# Reading substitutions in a nanobody against a YkuD domain-containing protein

Target, a YkuD domain-containing protein: MRQVTIIVTSFTLANAHIPSYPDSQNYQILYRVPLYRIYVEGRDAANNLVQEDFEAIRFGVHKSTSSQPMVVGMAQAQTHTLSWEDISTMPGNAWRVYDGFFIHEGPEYPLNGNFGSIGCVEICGVSEWDRFNKVIKDLTGVNNYNQISNSNLLTAEYEIATRPPLIQV

Starting nanobody: ELQLVESGGGLVQAGGSLTVSCAASGDISSFRGMGWSRQAPGKERELVAEIISVGSTAYADTVKGRFTISRDNAKNTLYLQMNSLKPEDTAMYYCAARVRGEGASEFHWGQGTQVTVSG

The predicted pose of the binder on its target:
């Protein structure tokens, strides 16, 4: 069993369009947020360094009925051991970072107006969530998500980032 | 202590090209990644290009297609080839290293090299 690290970078690659969370407008009001470079780093069974790249939403937009929209998410440098969880509000599962913050599947097409986020990292692109989790299993050498969790094999390191400005599409 | 020394900055006309270099005092193949950031007056420092240890590259949208990052691991040197330069590319360009630290990456920066694009 090998340790695996997800690097949640401050490097912006592109943009996504997202509704606020909660979304009371049926996707009629969208915000532009950056997509960040995320990579999964570990060693394979032959002890070779492996780094696999992904794109992710890192910051979301929160708006209650009585508040102005604001950008939300983890901007500070921090590190967490992750646990696999079954989330009742989505098909499939997520990695819990801490409290109510997760890493989970994001939109296949980030500009098409997709999930809102309040701080979750959302892995974007066609089949990219499956590739993300396959890389984690391959690098840990463990084919069981609960065993990865119970053995503390997966961490996420968040780099400090400047909170992006609020931009309505 | 890791030292990063940039060179190759200068004044260039719009549409021109320039290569900046960064010499590292350590084994760059051992870093998590290396890249180039820039800071224009009154702006925050931003990463514009990165190459990670396995050789995968990424670029900010504002430079994609115009800038190329590369390295020579044997010489511990990082390069940024900048083509089709625009006045908005004017900035101090810093070599950056992403090094494994305790609990998070540690970033190291050089002193920078000035790139000024006129016209």
């Amino acid at each position: 069993m090998r340790q695996v690290t997800i690097i949640v970078t401050s490097f912006t690659l592109a943009n996504a369009h997202i509704p606020s969370y909660p979304d009371s407008q049926n996707y009629q009001i969208l915000y532009r947020v950056p997509l960040y470079r995320i990579y999964v780093e570990g060693r394979d069974a032959a002890n070779n360094l492996v780094q696999e790249d992904f794109e992710a939403i890192r910051f979301g937009v929160h708006k209650s009925t009585s508040s102005q929209p604001m950008v939300v998410g983890m901007a500070q440098a921090q590190t967490h051991t992750l646990s696999w969880e079954d989330i009742s509000t989505m098909p499939g599962n997520a990695w819990r970072v801490y409290d109510g913050f997760f890493i989970h599947e994001g939109p296949e097409y980030p500009l098409n107006g997709n999930f809102g986020s309040i701080g979750c990292v959302e892995i974007c692109g066609v089949s990219e969530w499956d590739r993300f989790n396959k890389v984690i299993k391959d690098l840990t050498g463990v084919n069981n998500y609960n065993q990865i969790s119970n053995s503390n094999l997966l961490t996420a390191e968040y780099e400090i980032a400047t909170r992006p400005p609020l931009i309505q599409v | 202590e890791l030292q990063l020394v940039e060179s190759g900055g200068g004044l260039v006309q719009a549409g021109g090209s320039l290569t900046v270099s960064c010499a590292a005092s350590g084994d760059i193949s051992s870093f998590r990644g290396m890249g180039w950031s820039r800071q224009a007056p009154g702006k925050e420092r931003e990463l514009v290009a990165e190459i990670i240890s396995v050789g995968s590259t990424a670029y900010a949208d504002t430079v994609k297609g115009r800038f190329t990052i590369s390295r020579d691991n044997a010489k511990n040197t990082l390069y940024l080839q900048m083509n089709s330069l625009k006045p908005e590319d004017t900035a101090m360009y810093y070599c950056a290293a992403r090094v494994r630290g305790e609990g998070a990456s540690e970033f190291h920066w050089g002193q920078g090299t000035q790139v000024t694009v006129s016209g």

The site lies on target strands and loops, where Ile7, Phe11, Tyr39 and Leu49 offer packing surface among Arg37, Gln51 and the acidic Glu41, Glu157 and Glu159. Below, residues belong to the nanobody unless marked as the target's, and numbering is sequential rather than by an antibody scheme. Every structure and outcome here is computed, with nothing measured.

## Ile52→Leu

Does Ile52→Leu sacrifice binding strength?

Prediction: No, modelled strength improves greatly, and this mutant becomes the current lead. Both isomers, in CDR2, rest against target Arg37, Tyr39 and Gln51, but nearby Val54 now also reaches target Val50. Moving the side-chain branch away from the backbone may let the loop settle better.

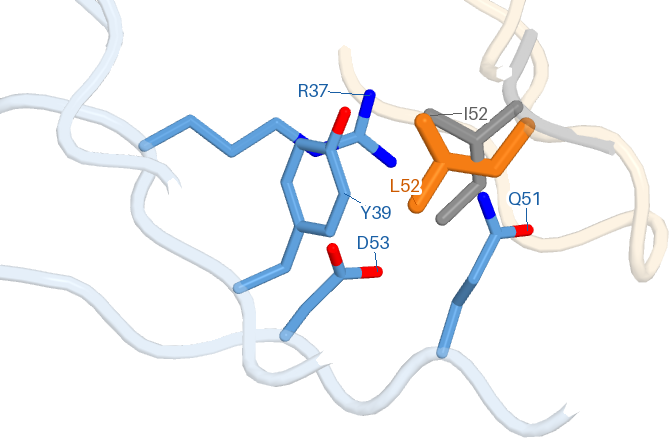
Ile52→Leu, with the old side chain gray, the new one orange, and target Arg37, Tyr39, Gln51 and Asp53 blue. Here and below, any dashes link polar atoms that lie close in one sampled model; only those that persist from model to model count as bonds in the text.

## Arg32→Lys

Is the Arg32→Lys mutant expected to keep, gain or lose binding?

Prediction: Likely to lose much of it. In CDR1, Arg32 touches target Ile7, forms salt bridges with target Glu41 and Glu157, and makes a backbone hydrogen bond to target Gln51. The mutant cannot be placed reliably, so its contacts are unknown, but positive charge alone seems insufficient in this lead.

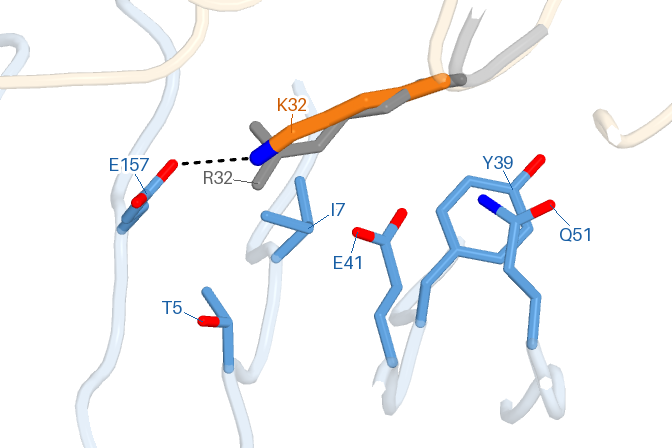
Arg32→Lys near target Ile7, Glu41, Gln51 and Glu157.

## Arg32→Glu

Is the Arg32→Glu mutant a weaker or stronger partner?

Prediction: Far weaker, it appears. Again no dependable pose emerges. An acid facing target Glu41 and Glu157 would plausibly turn attraction into repulsion.

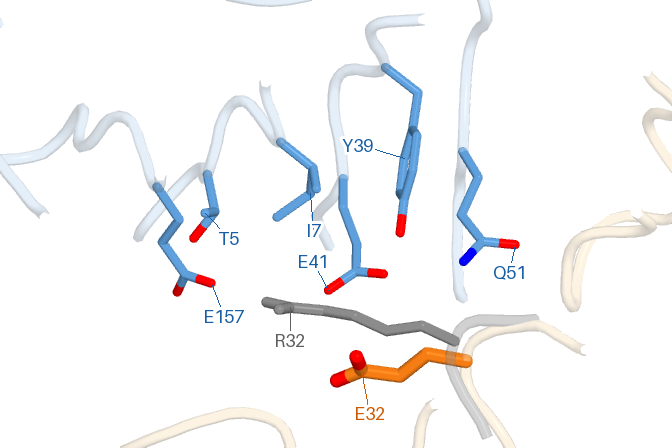
Arg32→Glu, laid onto the earlier design's pose, near target Glu41 and Glu157.

## Arg32→Tyr

How would Arg32→Tyr change the interaction?

Prediction: It would weaken it greatly. Tyrosine keeps the backbone bond to target Gln51 and lies against target Glu41, but the salt bridges and the contact with target Ile7 disappear. Gly103 also loses its backbone bond to target Thr79. A new hydrogen bond from Ser53 to target Gln51 apparently cannot compensate.

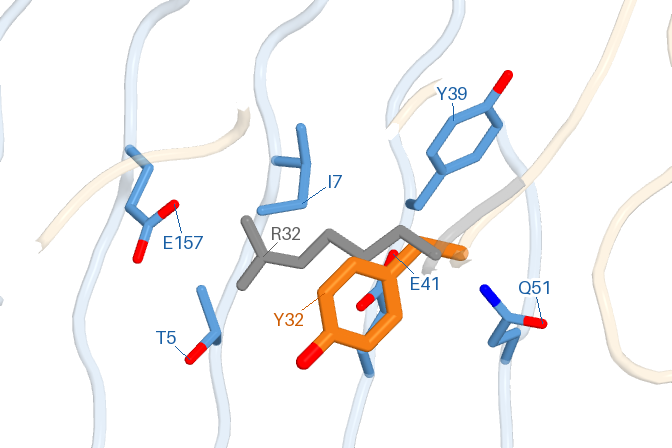
Arg32→Tyr beside target Ile7, Glu41, Gln51 and Glu157.

## Leu52→Thr/Val54→Asn

Does Leu52→Thr/Val54→Asn retain, exceed or fall short of the current lead's binding?

Prediction: It falls far short. Threonine touches only target Tyr39, while asparagine hydrogen-bonds to the backbone of target Gln51 but abandons target Leu49 and Val50. Lost nonpolar packing probably outweighs a new bond from Ser105 to target Glu159, though neither substitution can be blamed separately.

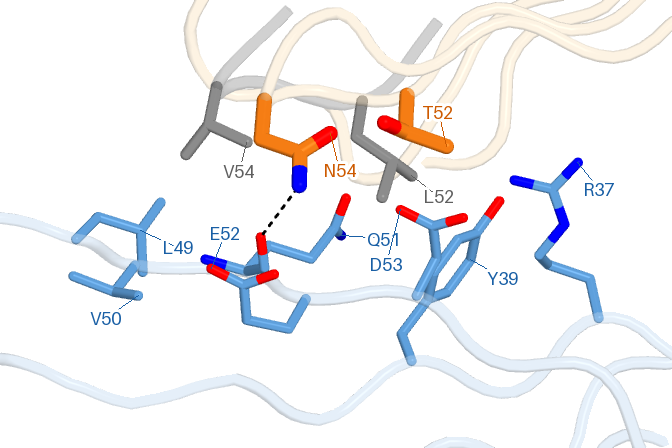
Leu52→Thr/Val54→Asn with target Arg37, Tyr39, Leu49, Val50 and Gln51.

## Glu50→Asn

Does Glu50→Asn damage the interface?

Prediction: Yes, binding likely suffers badly. Glu50, in CDR2, lies against target Phe11 and forms a salt bridge with target Arg37. Asparagine offers only a hydrogen bond to that arginine. Neighbors pick up contacts while others are lost, and the missing charge pair is the likeliest cause.

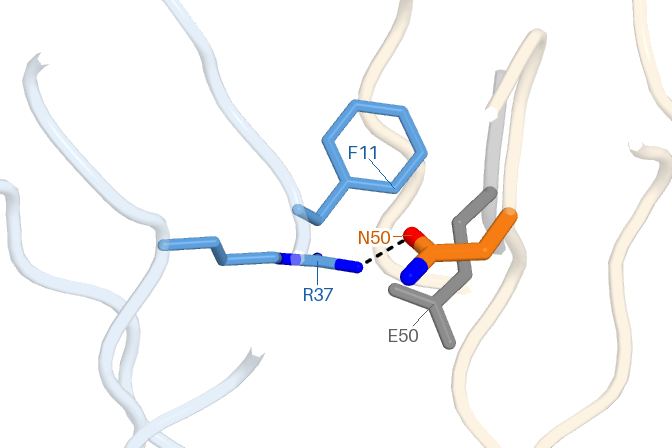
Glu50→Asn beside target Phe11 and Arg37.

## Leu52→Val

Does Leu52→Val sacrifice binding strength?

Prediction: Yes, much of the computed strength is lost. Valine still meets target Tyr39 and Gln51 but misses target Arg37, and Val54 parts from target Val50. Like isoleucine and threonine, valine branches next to the backbone, suggesting that leucine's shape matters beyond its hydrophobicity.

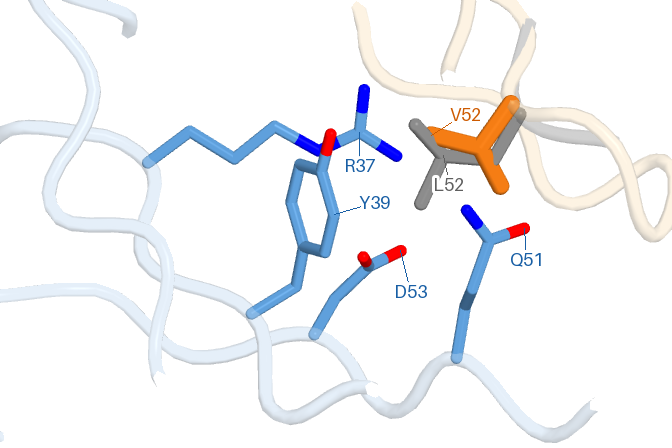
Leu52→Val with target Arg37, Tyr39 and Gln51.

## Val54→Ser

Should the Val54→Ser mutant keep, gain or lose binding?

Prediction: Likely to lose binding. Serine preserves the backbone bond to target Gln51 and adds another hydrogen bond there, but gives up target Leu49 and Val50. Covering that nonpolar patch seems worth more than the extra polar contact.

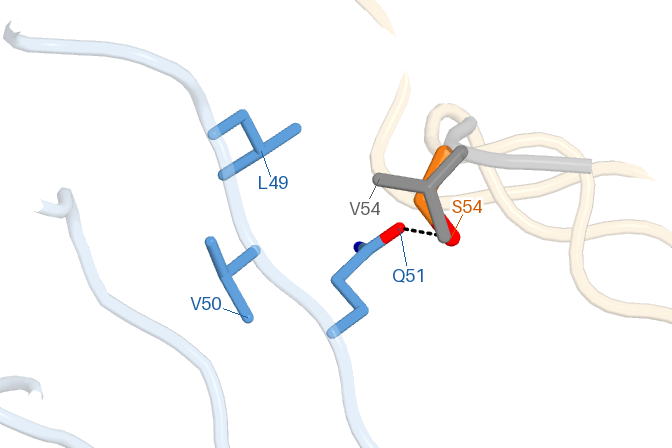
Val54→Ser beside target Leu49, Val50 and Gln51.

## Tyr59→Trp/Arg100→Ile

Does Tyr59→Trp/Arg100→Ile make a weaker or stronger partner?

Prediction: Much weaker, it appears. Either ring at CDR2 position 59 only grazes target Phe11 and Leu13. In CDR3, isoleucine forfeits Arg100's salt bridge to target Glu41 and finds no lasting contact, while links to target Val50 and Thr79 also lapse. Position 100 is the likelier culprit, but the pair leaves that unproven.

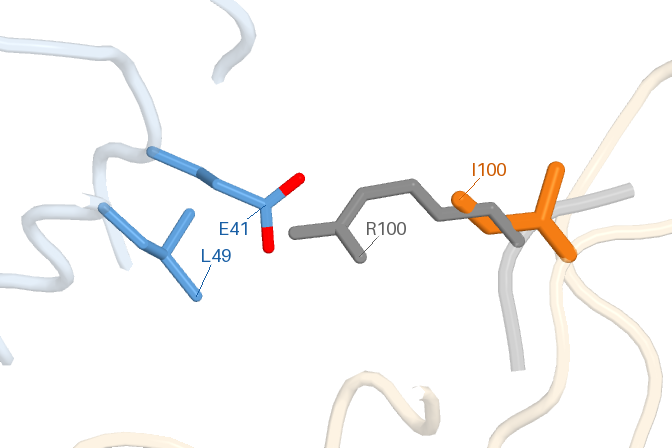
Arg100→Ile near target Glu41 and Leu49.

## Phe107→Leu

How would Phe107→Leu change the interaction?

Prediction: It would strengthen it, and Leu107 joins Leu52 in the current lead. Phenylalanine at this CDR3 position rests on target Glu159, whereas leucine also reaches target Phe11. Framework Trp109 joins it there, and Ala104 gains contact with target Ala77 and a backbone bond to target Thr79. The smaller side chain may let CDR3 sit closer.

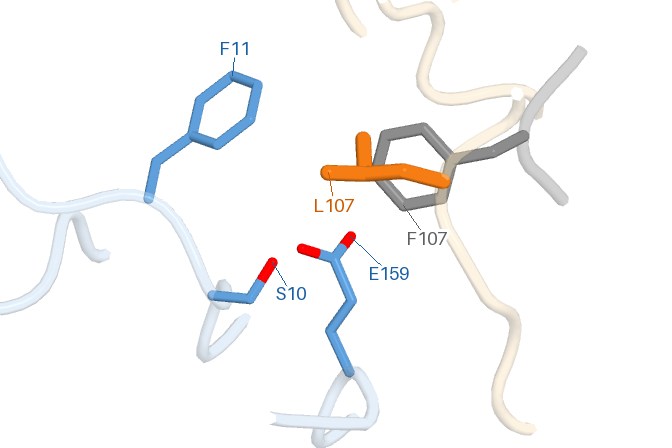
Phe107→Leu with target Ser10, Phe11 and Glu159.

## Arg32→Lys alongside Leu107

Does Arg32→Lys retain, exceed or fall short of this lead's binding?

Prediction: It roughly retains it, and the current lead keeps arginine. Lysine holds target Glu41 and Gln51 but releases target Ile7 and Glu157. Arg98 takes up target Ile7, Arg100 switches from target Glu41 to Glu157, and Ser105 bonds to the latter too. This cover from CDR3 may explain why a previously costly substitution is now tolerated.

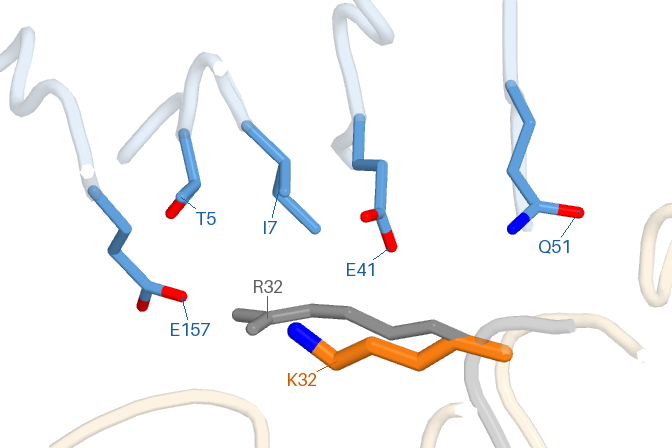
Arg32→Lys among target Ile7, Glu41, Gln51 and Glu157.

## Arg98→Lys

Does Arg98→Lys damage the interface?

Prediction: Yes, binding likely suffers. Arg98, in CDR3, lies across target Thr9, Phe11 and Tyr39 while forming a salt bridge with target Glu159. Lysine keeps only the bridge. The pose shifts, taking Glu50 away from target Tyr39 and near the like-charged target Glu159. Arginine's broad, flat end probably supplies packing that lysine cannot.

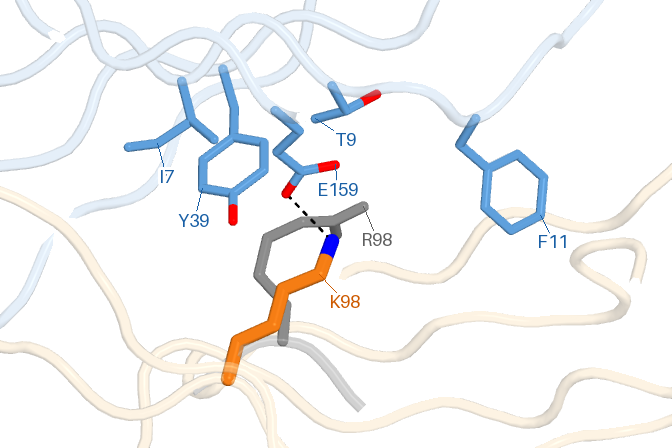
Arg98→Lys with target Thr9, Phe11, Tyr39 and Glu159.

## Arg98→Leu/Glu106→Ile

Does Arg98→Leu/Glu106→Ile sacrifice binding strength?

Prediction: Yes, expected strength drops. Leucine touches target Tyr39 and Glu159 but loses the salt bridge along with target Thr9 and Phe11. Glu106 only brushes target Glu159, and its replacement makes no stable contact. Ala104 also releases target Ala77 and Thr79. The contacts point toward position 98, although the effects are not separated.

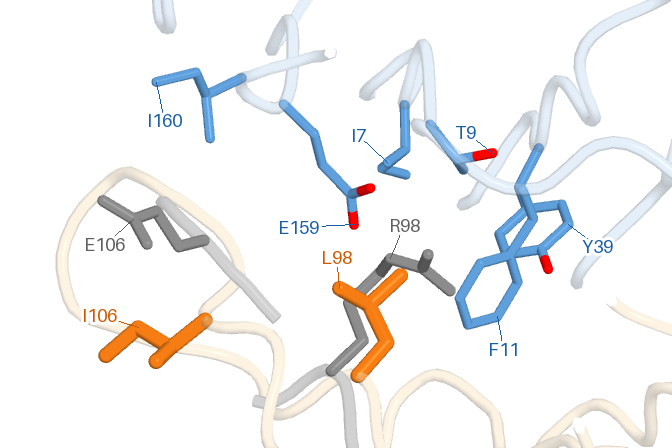
Arg98→Leu/Glu106→Ile near target Thr9, Phe11, Tyr39 and Glu159.

## Arg32→Phe

Is the Arg32→Phe mutant expected to keep, gain or lose binding?

Prediction: Likely to keep it, leaving the current lead unchanged. The ring spreads over target Ile7, Tyr39 and Glu41, the backbone bond to target Gln51 survives, and Ser53 adds a bond there. These may offset the lost salt bridges and lapsed Val54 and Ala104 contacts. Tyrosine's poor showing comes from a lead without Leu107, so its hydroxyl need not explain the difference.

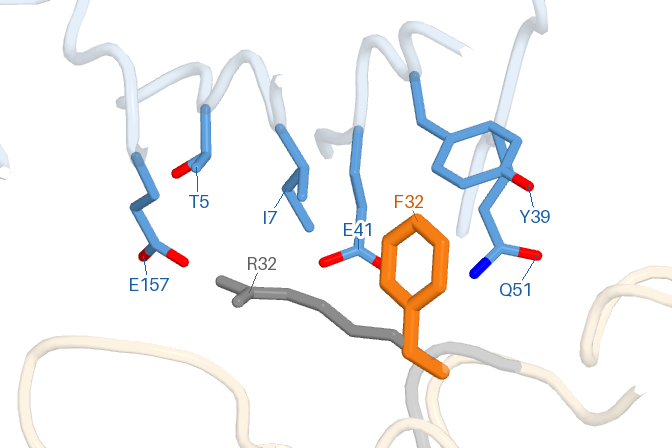
Arg32→Phe beside target Ile7, Tyr39, Glu41 and Gln51.

## Ser53→Ala/Gly103→Tyr

Is the Ser53→Ala/Gly103→Tyr mutant a weaker or stronger partner?

Prediction: Stronger, it appears, and both substitutions enter the current lead. Ala53 keeps serine's backbone bond from CDR2 to target Gln51. In CDR3, Gly103 only skims target Thr79 and Glu157, whereas Tyr103 takes over Ala104's backbone bond to target Thr79. That exchange does not clearly explain the gain, and neither substitution can be credited alone.

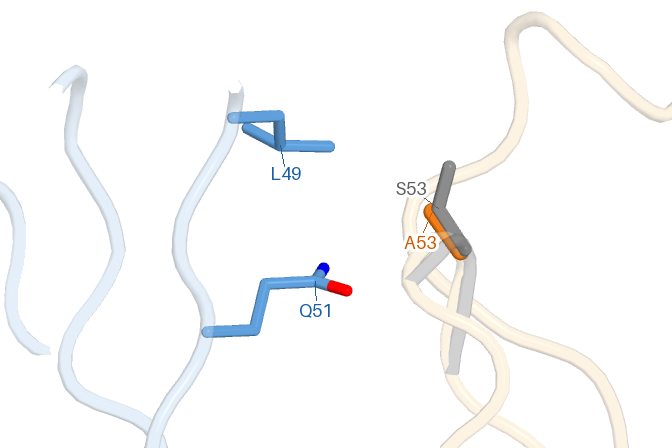
Ser53→Ala near target Leu49 and Gln51.

## Arg98→Phe

How would Arg98→Phe change the interaction?

Prediction: It would weaken it sharply. The ring contacts target Ile7, Thr9, Tyr39 and Glu159 but cannot form the salt bridge, and both position 98 and Glu50 lose target Phe11. Together with the lysine and leucine mutants, this suggests that the position needs charge and packing at once.

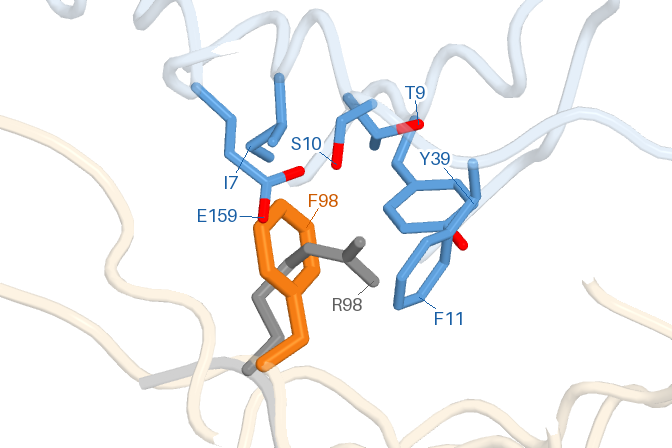
Arg98→Phe among target Ile7, Thr9, Phe11, Tyr39 and Glu159.

## What this target wants

The best design carries Ile52→Leu/Ser53→Ala/Gly103→Tyr/Phe107→Leu. Its interface is confidently modelled, and it is predicted to bind far better than the starting nanobody.

Final sequence: ELQLVESGGGLVQAGGSLTVSCAASGDISSFRGMGWSRQAPGKERELVAEILAVGSTAYADTVKGRFTISRDNAKNTLYLQMNSLKPEDTAMYYCAARVRGEYASELHWGQGTQVTVSG

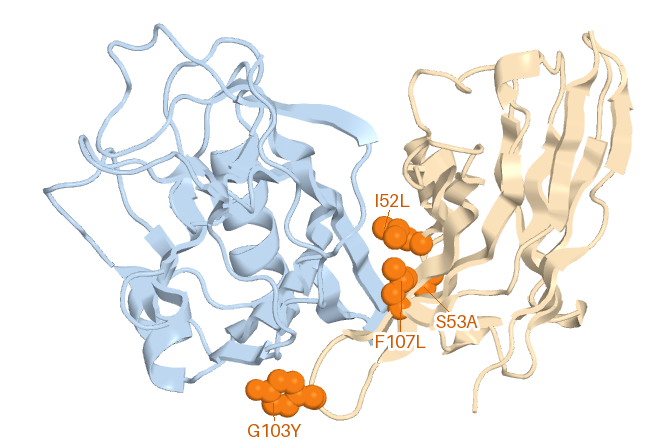
The final complex, with the target pale blue, the binder pale orange and side chains that differ from the start as orange spheres.

In CDR2, the predictions favor an acid at 50 facing target Arg37, leucine at 52 against target Tyr39 and Gln51, and nonpolar valine at 54 over target Leu49 and Val50. In CDR3, they favor arginine at 98 and leucine at 107, both spanning target Phe11 and Glu159, and probably arginine at 100 for target Glu41. Ala53 and Tyr103, favored as a pair, make backbone bonds to target Gln51 and Thr79, respectively.

Arginine is the safest choice at 32, with lysine or phenylalanine matching it only in mutants that carry Leu107. The predictions argue against an acid at 32, a neutral amide at 50, side chains branched next to the backbone at 52, polar ones at 54, and replacements at 98 that offer only charge or only packing.